# A nanobody on the helical face of a DUF982 protein

The surface covered by this nanobody belongs to a DUF982 domain-containing protein from Mesorhizobium. It consists of one face of a helix, the loop that follows it, and neighboring strands, and it mixes acidic side chains with nonpolar ones.

Target sequence, possibly one domain of the protein: MTDRKSFDSPVKLQVGGDKTLRTVKSVEGACEVLIDWPHARRGPFYQSAREVVEAAIAGTATPQQAREAFAALAAHAGVIVDE

Starting nanobody: QVQLQESGGGLVQAGGSLTLSCAVSGLTVSTSTMGWFRQAPGKEREFVAAIGRIFGTTYYTDSVKGRFTISRDNAKNTVFLQMNSLKPEDTAVYYCAAPEPGRYYHYNNPSDYAYWGQGTQVTVSS

The two are predicted to dock like this:
């Protein structure tokens, strides 16, 4: 039984002035990032990520779908850390 | 162990200003979402303001927008609430609060916050 709706692989972000590394492992973790997302940067990628993450919270999308949408936002915003 | 301690409350006349402080230990303020809530006698605790842990986005309840400002001083590990143009309706006990990191939360929902201070009384006389 999955309590946190875990991603099959983490999404790593580097954000803030000190470039803090953050590892997002779950739908809840992604939601926390999205809630704090700067208002001025809430474009279509943000809207898509928010919709899929909310759907995953509600159980109508998979955690992996939420991961993909969230990672796409992070990549678009230029904050994702590649392998 | 996380401890939050509010200070700066008191009695002030309508139109006046107060600055509330929340000294934090056991959490690093620069990497924690921090919120202010208030509770008037006989009423439920209500959201006032929050500042996010990742990007520092600020949020305010409608009745305080333009009058209150949340901020933090990372060197002092302290969160502030600057309250200007105070009204009698602002009279309440003010609490600072923080959620558990990495949990799903709504910035305006007190049940999403895990750590609470004991509160500081603000009384605004007409």
């Amino acid at each position: 039984m999955t309590d946190r709706k875990s991603f099959d692989s983490p999404v790593k972000l580097q954000v803030g002035g000190d470039k803090t590394l953050r590892t997002v492992k779950s739908v809840e973790g992604a939601c926390e990032v999205l809630i704090d997302w700067p208002h001025a940067r809430r474009g279509p990628f943000y809207q898509s990520a928010r919709e899929v993450v909310e759907a995953a919270i509600a159980g109508t999308a998979t955690p992996q779908q939420a991961r993909e949408a969230f990672a796409a936002l992070a990549a678009h915003a230029g904050v994702i850390v590649d392998e | 162990q996380v401890q939050l301690q509010e200070s700066g409350g008191g009695l002030v006349q309508a139109g006046g200003s107060l600055t509330l402080s929340c000294a934090v230990s056991g959490l690093t303020v620069s990497t924690s979402t921090m919120g202010w809530f208030r509770q008037a006698p006989g009423k439920e605790r209500e959201f006032v303001a929050a500042i996010g842990r990742i990007f520092g986005t600020t949020y305010y309840t409608d009745s305080v927008k333009g009058r209150f400002t949340i901020s933090r001083d990372n060197a002092k590990n302290t969160v502030f609430l600057q309250m200007n143009s105070l009204k009698p309706e602002d009279t309440a006990v003010y609490y600072c609060a923080a959620p558990e990191p990495g949990r799903y939360y709504h910035y305006n929902n007190p049940s999403d916050y895990a750590y609470w201070g004991q509160g500081t009384q603000v009384t605004v006389s007409s």

Residues are numbered sequentially along each chain, without an antibody numbering scheme. All structures and binding effects here were computed and would need confirmation by experiment.

At the start, the binder's CDR2 loop gathered around target Asp36, forming backbone hydrogen bonds to it through Arg53, Ile54, Phe55 and Thr57. In CDR3, Tyr104, Tyr105 and Tyr107 lay along the target helix. Every replacement below was made in the binder, and each mutant was compared with the best design so far.

## 1. Y59W+Y104R+Y105F

For Y59W+Y104R+Y105F, the predicted binding verdict was unfavorable. Binder Tyr59 had hydrogen-bonded to target Arg42 and the Ile35 backbone, while Tyr104 and Tyr105 had covered the helix. All three tyrosine hydroxyls were removed at once. The mutant could not be placed reliably on the target, so its new contacts were unknown.

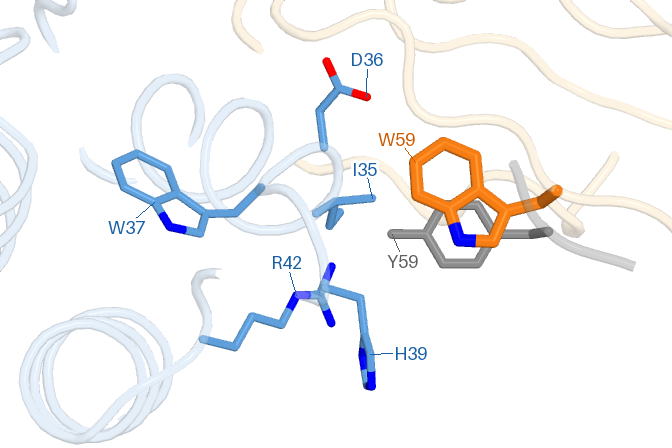
Y59W near target Ile35, His39 and Arg42, with the old side chain gray, the new one orange and target residues blue, as in all close-ups. Dashes in these pictures mark polar contacts in a single prediction; a bond that most other predictions lack is treated as absent in the text.

## 2. R53L+F55W+Y59R

Introduced into the starting design, R53L+F55W+Y59R impaired predicted binding. Leucine could not keep the salt bridge from binder Arg53 to target Glu32, and tryptophan added bulk where Phe55 had fitted against target Val15, Trp37 and Pro38. Arginine at 59 brought a positive charge to a site near target Arg42. Any of these might have mattered, and no dependable pose emerged.

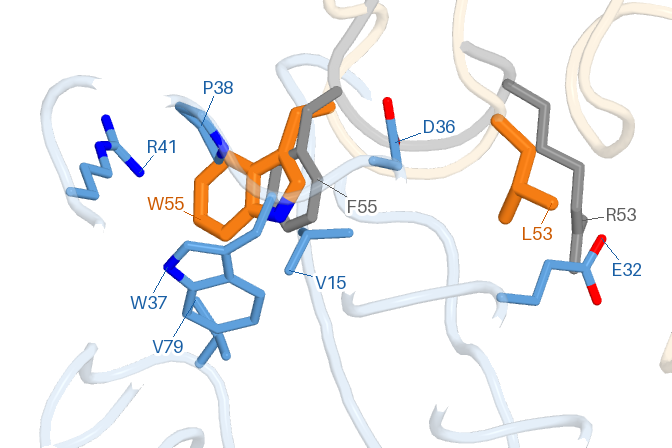
F55W and R53L with target Val15, Glu32, Asp36, Trp37 and Pro38.

## 3. G102S+R103N+Y104N

G102S+R103N+Y104N was a probable impairment to binding. Binder Gly102 and Arg103 had only grazed target Glu28 and Glu32, whereas Tyr104 had rested against Glu28, Cys31 and Ile57. The mutant gave up both a large ring and a positive charge near an acidic surface, and its position on the target became uncertain.

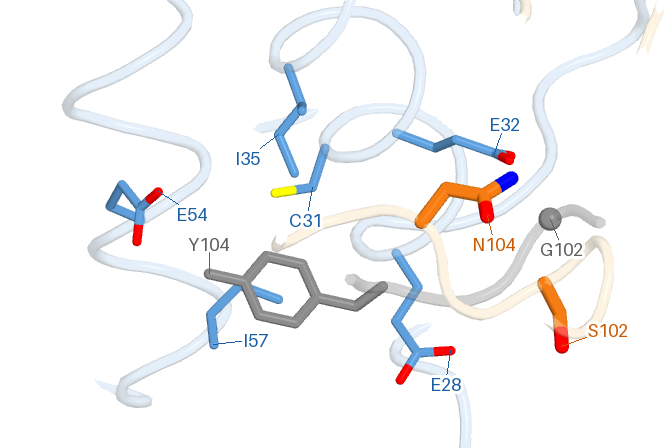
Y104N and G102S, laid onto the earlier design's pose, near target Glu28, Cys31, Glu32 and Ile57.

## 4. G102K+Y104N+Y107S

In silico, the affinity of G102K+Y104N+Y107S declined steeply relative to the starting design. Lysine might have suited the target's glutamates, but the accompanying replacements shortened binder Tyr104 and Tyr107, the latter a partner of target Ile35. Lost coverage of the helix was a plausible cause, although there was no reliable pose to inspect.

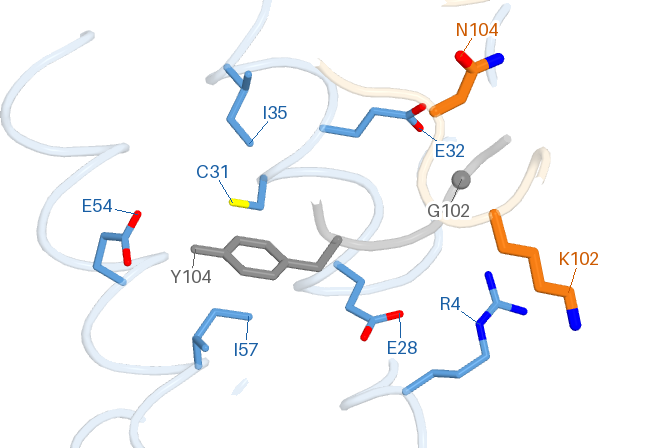
Y104N and G102K, laid onto the earlier design's pose, near target Glu28, Cys31, Glu32 and Ile35.

## 5. Y104R

In terms of binding, Y104R presumably made the nanobody inferior to the starting design. The ring that had touched target Glu28, Cys31 and Ile57 gave way to a flexible, charged chain, and the modelled complex lost definition. In this background, charge complementarity with Glu28 was apparently not enough.

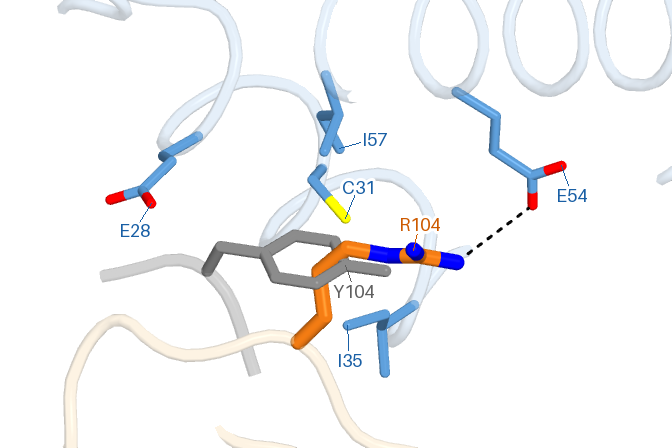
Y104R beside target Glu28, Cys31 and Ile57.

## 6. T57V

T57V was expected to weaken binding. Binder Thr57 had touched target Asp36 and His39, and its hydrogen bonds included one to the Asp36 backbone. Valine has nearly the same shape but no hydroxyl, so the result suggested a need for that polar group. The mutant had no well-defined placement.

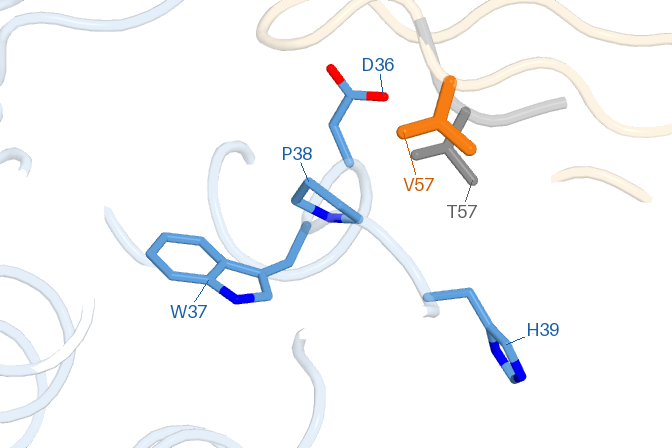
T57V next to target Asp36, Trp37, Pro38 and His39.

## 7. S32H+G102D+Y104T

For S32H+G102D+Y104T, the computed verdict on binding was unfavorable. Binder Ser32 had made no persistent contact and Gly102 only a faint one, so the clearest sacrifice was Tyr104's coverage of target Cys31 and Ile57. With three replacements and an unresolved pose, the cause could not be assigned.

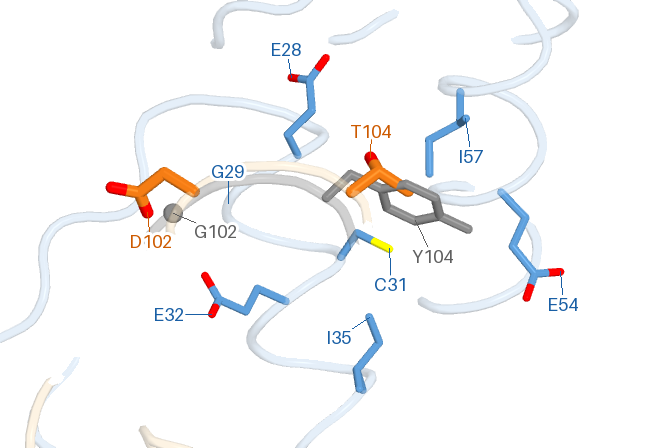
Y104T and G102D near target Glu28, Cys31, Glu32 and Ile57.

## 8. Y105F

Placed alone in the starting design, Y105F impaired predicted binding. Binder Tyr105 had lain against target Glu32 and Ile35, with no hydrogen bond evident. Removing only its hydroxyl left the pose uncertain, a result the original contacts did not explain.

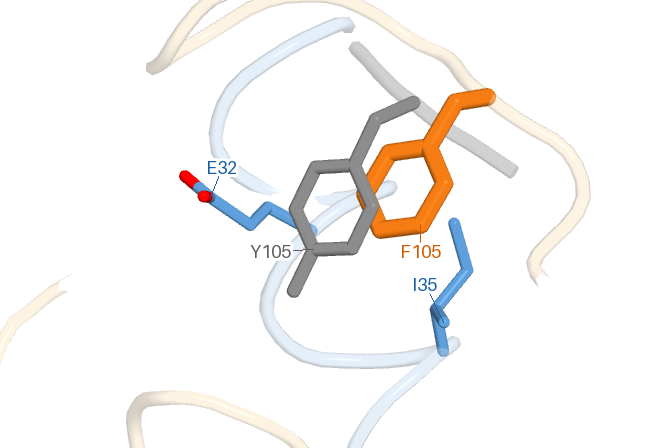
Y105F beside target Glu32 and Ile35.

## 9. S32Y+P99I+Y105F

S32Y+P99I+Y105F was a probable improvement in binding and became the best design so far. Binder Phe105 touched target Glu32 and Ile35 as the tyrosine had, while positions 32 and 99 made no steady contact before or after. A backbone hydrogen bond to target Asp36 shifted from binder Arg53 to Gly56, and Tyr104 lost touch with target Ile57.

Since Y105F alone had fared worse, one or both of its companions seemed necessary. They may have acted indirectly, by altering the shape or support of CDR3.

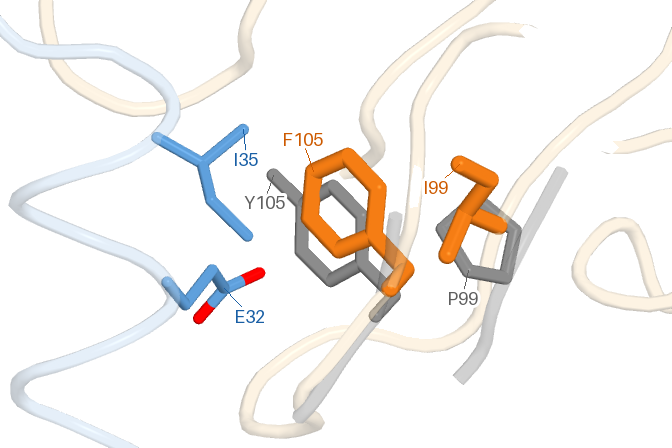
Y105F and P99I, with target Glu32 and Ile35.

## 10. I99P+F105Y

In silico, the affinity of I99P+F105Y declined relative to the best design so far. Restored Tyr105 hydrogen-bonded to target Glu32 but no longer lay against Ile35, and Pro99 stayed clear of the target. The polar bond may have been a poor exchange for nonpolar contact. Because this mutant differed from the start only by S32Y, that replacement alone did not account for the preceding gain.

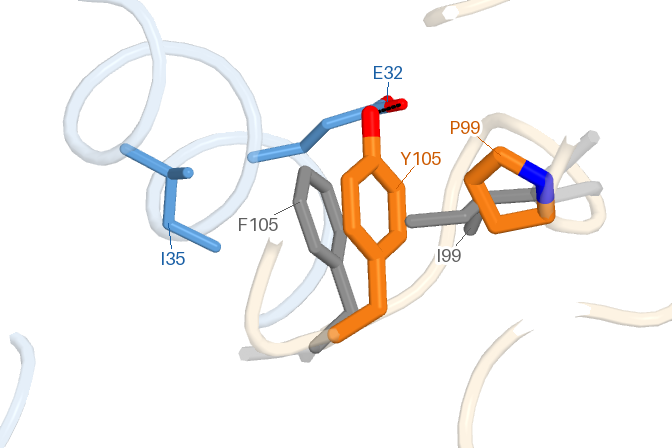
F105Y and I99P, with target Glu32 and Ile35.

## 11. T31S+Y104R

In binding the target, T31S+Y104R was presumably superior to the best design so far, and both replacements were kept. Binder position 31 had no lasting contact as either residue. Tyr104 had by now been touching target Cys31 and Ile35, whereas Arg104 touched Cys31 and Ile57.

Arginine's long aliphatic stem can cover nonpolar surface while its charge suits acidic surroundings. Y104R had lost ground in mutant 5, however, so the gain apparently depended on the altered background or on T31S.

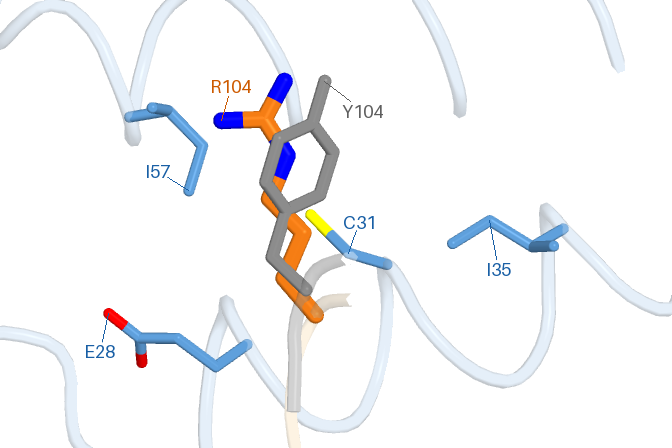
Y104R among target Glu28, Cys31, Ile35 and Ile57.

## 12. F55Y+Y59H+F105I

F55Y+Y59H+F105I was expected to weaken binding greatly. Binder Tyr55 kept most of phenylalanine's contacts, gaining target Gly16 and losing Val33. His59 retained the hydrogen bond to the target's Ile35 backbone, Ile105 still touched Glu32 and Ile35, and some contacts were gained elsewhere. The contacts thus explained little, though burying a hydroxyl at 55 or losing the flat ring at 105 could have been costly.

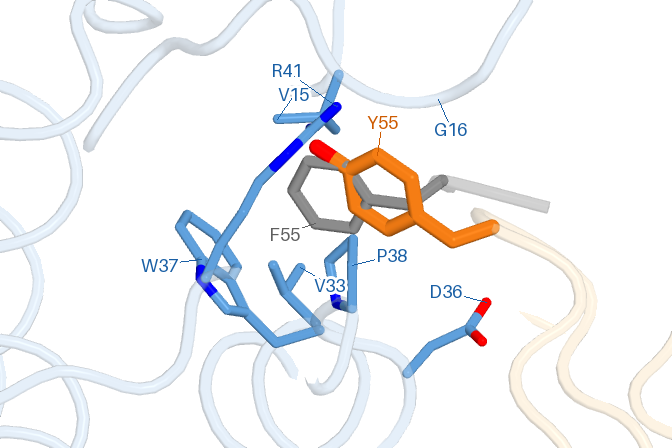
F55Y among target Val15, Gly16, Val33, Asp36, Trp37 and Pro38.

## 13. Y59N+F105V

For Y59N+F105V, the modelled binding verdict was unfavorable. Binder Asn59 hydrogen-bonded to target His39 in place of the Ile35 backbone, and Val105 touched Glu32 but no longer Ile35. Both smaller side chains had therefore withdrawn from Ile35. New contacts from binder Tyr107 to Ile35 and from Arg53 to Asp36 apparently did not compensate.

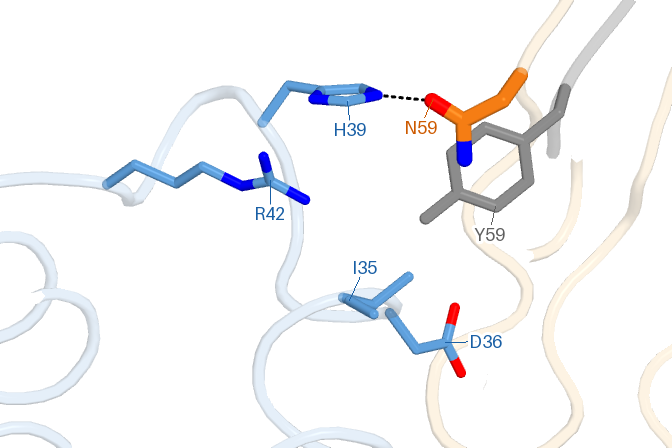
Y59N near target Ile35, Asp36, His39 and Arg42.

## 14. R53K+T57N

Swapped into the best design so far, R53K+T57N severely impaired predicted binding. Binder Arg53 had lain against target Glu32 and formed a salt bridge with it, while Thr57 had hydrogen-bonded to Asp36. Lysine preserved the charge and asparagine the polarity, yet no trustworthy pose remained. At least one of these sites probably required a particular geometry as well.

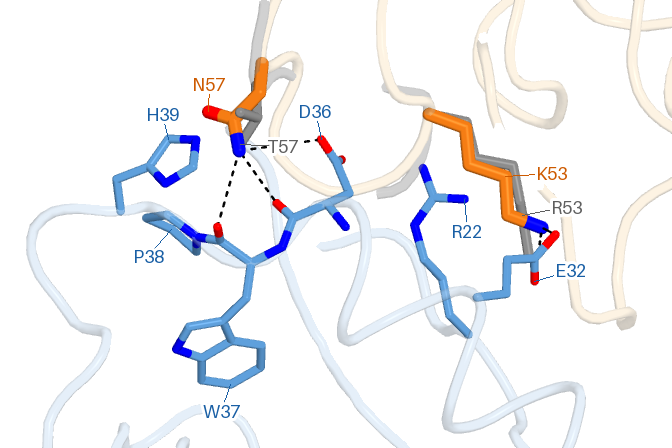
T57N and R53K with target Arg22, Glu32, Asp36 and His39.

## 15. S31I+I54T+G102S

S31I+I54T+G102S was a probable impairment to binding, and a large one. Binder Ile54 had nestled among target Arg22, Glu32, Val33 and Asp36, and threonine offered less nonpolar surface there. Gly102 had made a backbone hydrogen bond to target Glu32, while Ser31 had no steady partner. I54T was a reasonable suspect, but it was not isolated and the mutant's placement was unreliable.

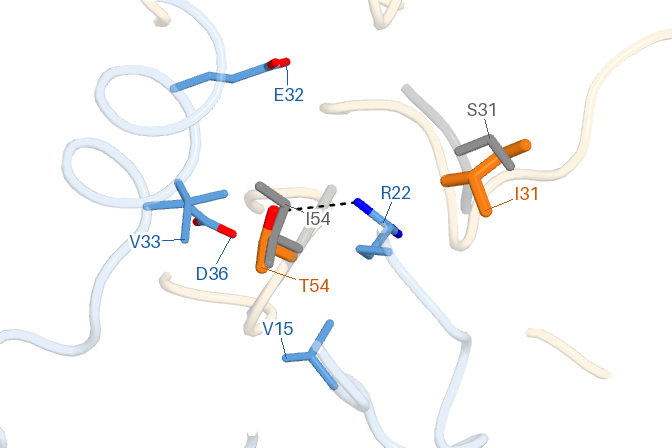
I54T and S31I, with target Val15, Arg22, Glu32, Val33 and Asp36.

## 16. G102D

In silico, the affinity of G102D improved over the best design so far, and the replacement was carried forward. Binder Asp102 kept glycine's backbone hydrogen bond to target Glu32 while bringing a like charge close to it. The contacts did not explain the gain. Aspartate has less backbone freedom than glycine and may have steadied the loop enough to outweigh the repulsion.

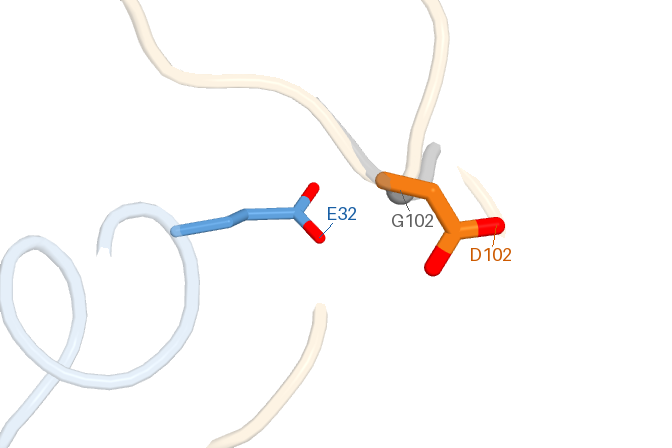
G102D beside target Glu32.

## 17. R103S

In terms of binding, R103S presumably left the nanobody far inferior to the best design so far. Both arginine and serine merely brushed target Glu28 and Glu32, but neighboring binder Arg104 lost its backbone hydrogen bond to Glu28. Arg103 may have held the loop in shape or offset the negative charge of binder Asp102 and the target glutamates.

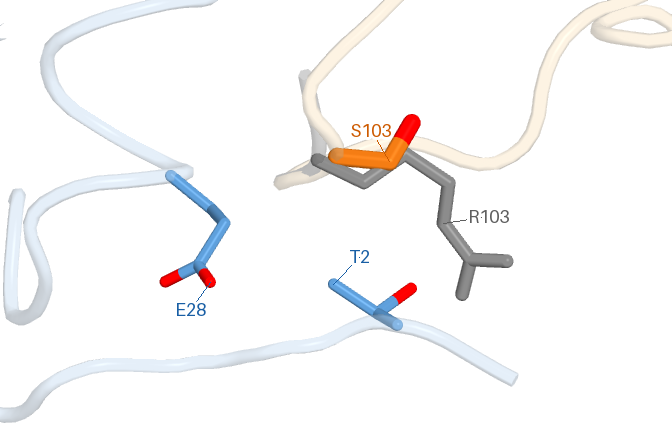
R103S with target Thr2 and Glu28.

## 18. Y59W

Y59W was expected to improve binding, and it joined the best design so far. Binder Tyr59 had hydrogen-bonded to target Arg42 and the Ile35 backbone. Trp59 gave up those bonds and laid its broader ring against Ile35 and Asp36. Backbone hydrogen bonds also appeared from binder Ser30 to target Arg22 and from Arg53 to Asp36, while Gly56 lost its bond to Asp36.

Surface coverage seemed to be worth more here than tyrosine's polar contacts. In mutant 1, the same replacement had come with different companions and a different background.

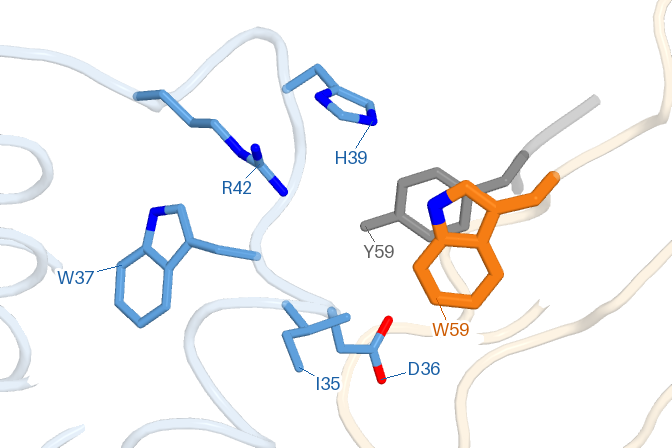
Y59W near target Ile35, Asp36, His39 and Arg42.

## 19. I54R

For I54R, the predicted binding verdict was strongly unfavorable. Binder Ile54 had fitted against target Glu32, Val33 and Asp36. Despite the nearby acids, arginine yielded no dependable pose. A long, charged side chain probably suited neither the confined space by Val33 nor the proximity of target Arg22.

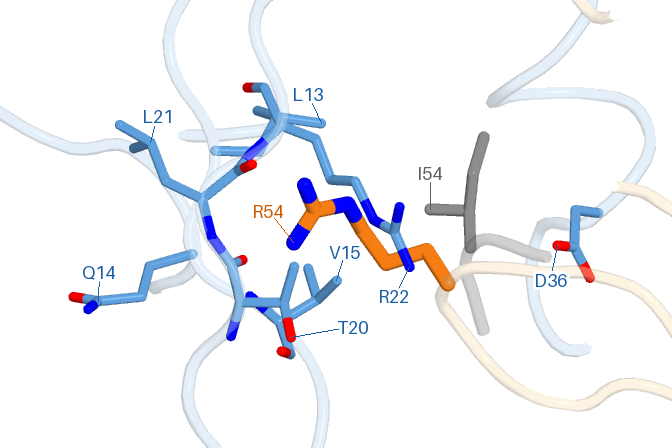
I54R, laid onto the earlier design's pose, near target Val15, Arg22 and Asp36.

## The resulting design

The best design overall was mutant 18, carrying T31S+S32Y+Y59W+P99I+G102D+Y104R+Y105F. Its predicted binding was far better than that of the starting nanobody, and its interface was modelled with confidence.

Final nanobody: QVQLQESGGGLVQAGGSLTLSCAVSGLTVSSYTMGWFRQAPGKEREFVAAIGRIFGTTWYTDSVKGRFTISRDNAKNTVFLQMNSLKPEDTAVYYCAAIEPDRRFHYNNPSDYAYWGQGTQVTVSS

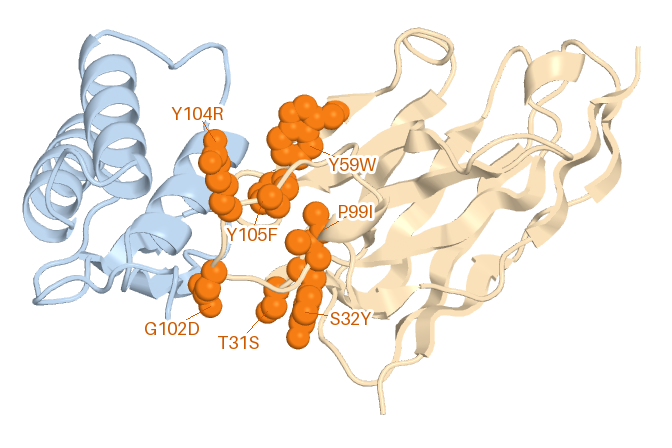
The whole final complex, with the target pale blue, the binder pale orange and side chains that differ from the start as orange spheres.

## What this target wants from a binder

The predictions favored preserving the CDR2 backbone hydrogen bonds around target Asp36. The preferred binder side chains there were arginine at 53 for the salt bridge to target Glu32, nonpolar isoleucine at 54 against Val33, phenylalanine at 55 against Val15, Trp37 and Pro38, and threonine at 57 with its hydroxyl.

Along the helix, they favored aromatic coverage of target Ile35 by binder Trp59 and Phe105. Near target Glu28, Cys31 and Glu32, they favored binder Asp102, Arg103 and Arg104, with the first and last bonding through their backbones. Phe105 and Arg104 gained only in combination with replacements outside the interface, so they are best kept together with binder Ser31, Tyr32 and Ile99.

The computed results argued against arginine at binder position 54, valine at 57 and serine at 103. Shrinking the side chains at 54, 59, 104, 105 or 107 was also disfavored, though only ever tested alongside other replacements.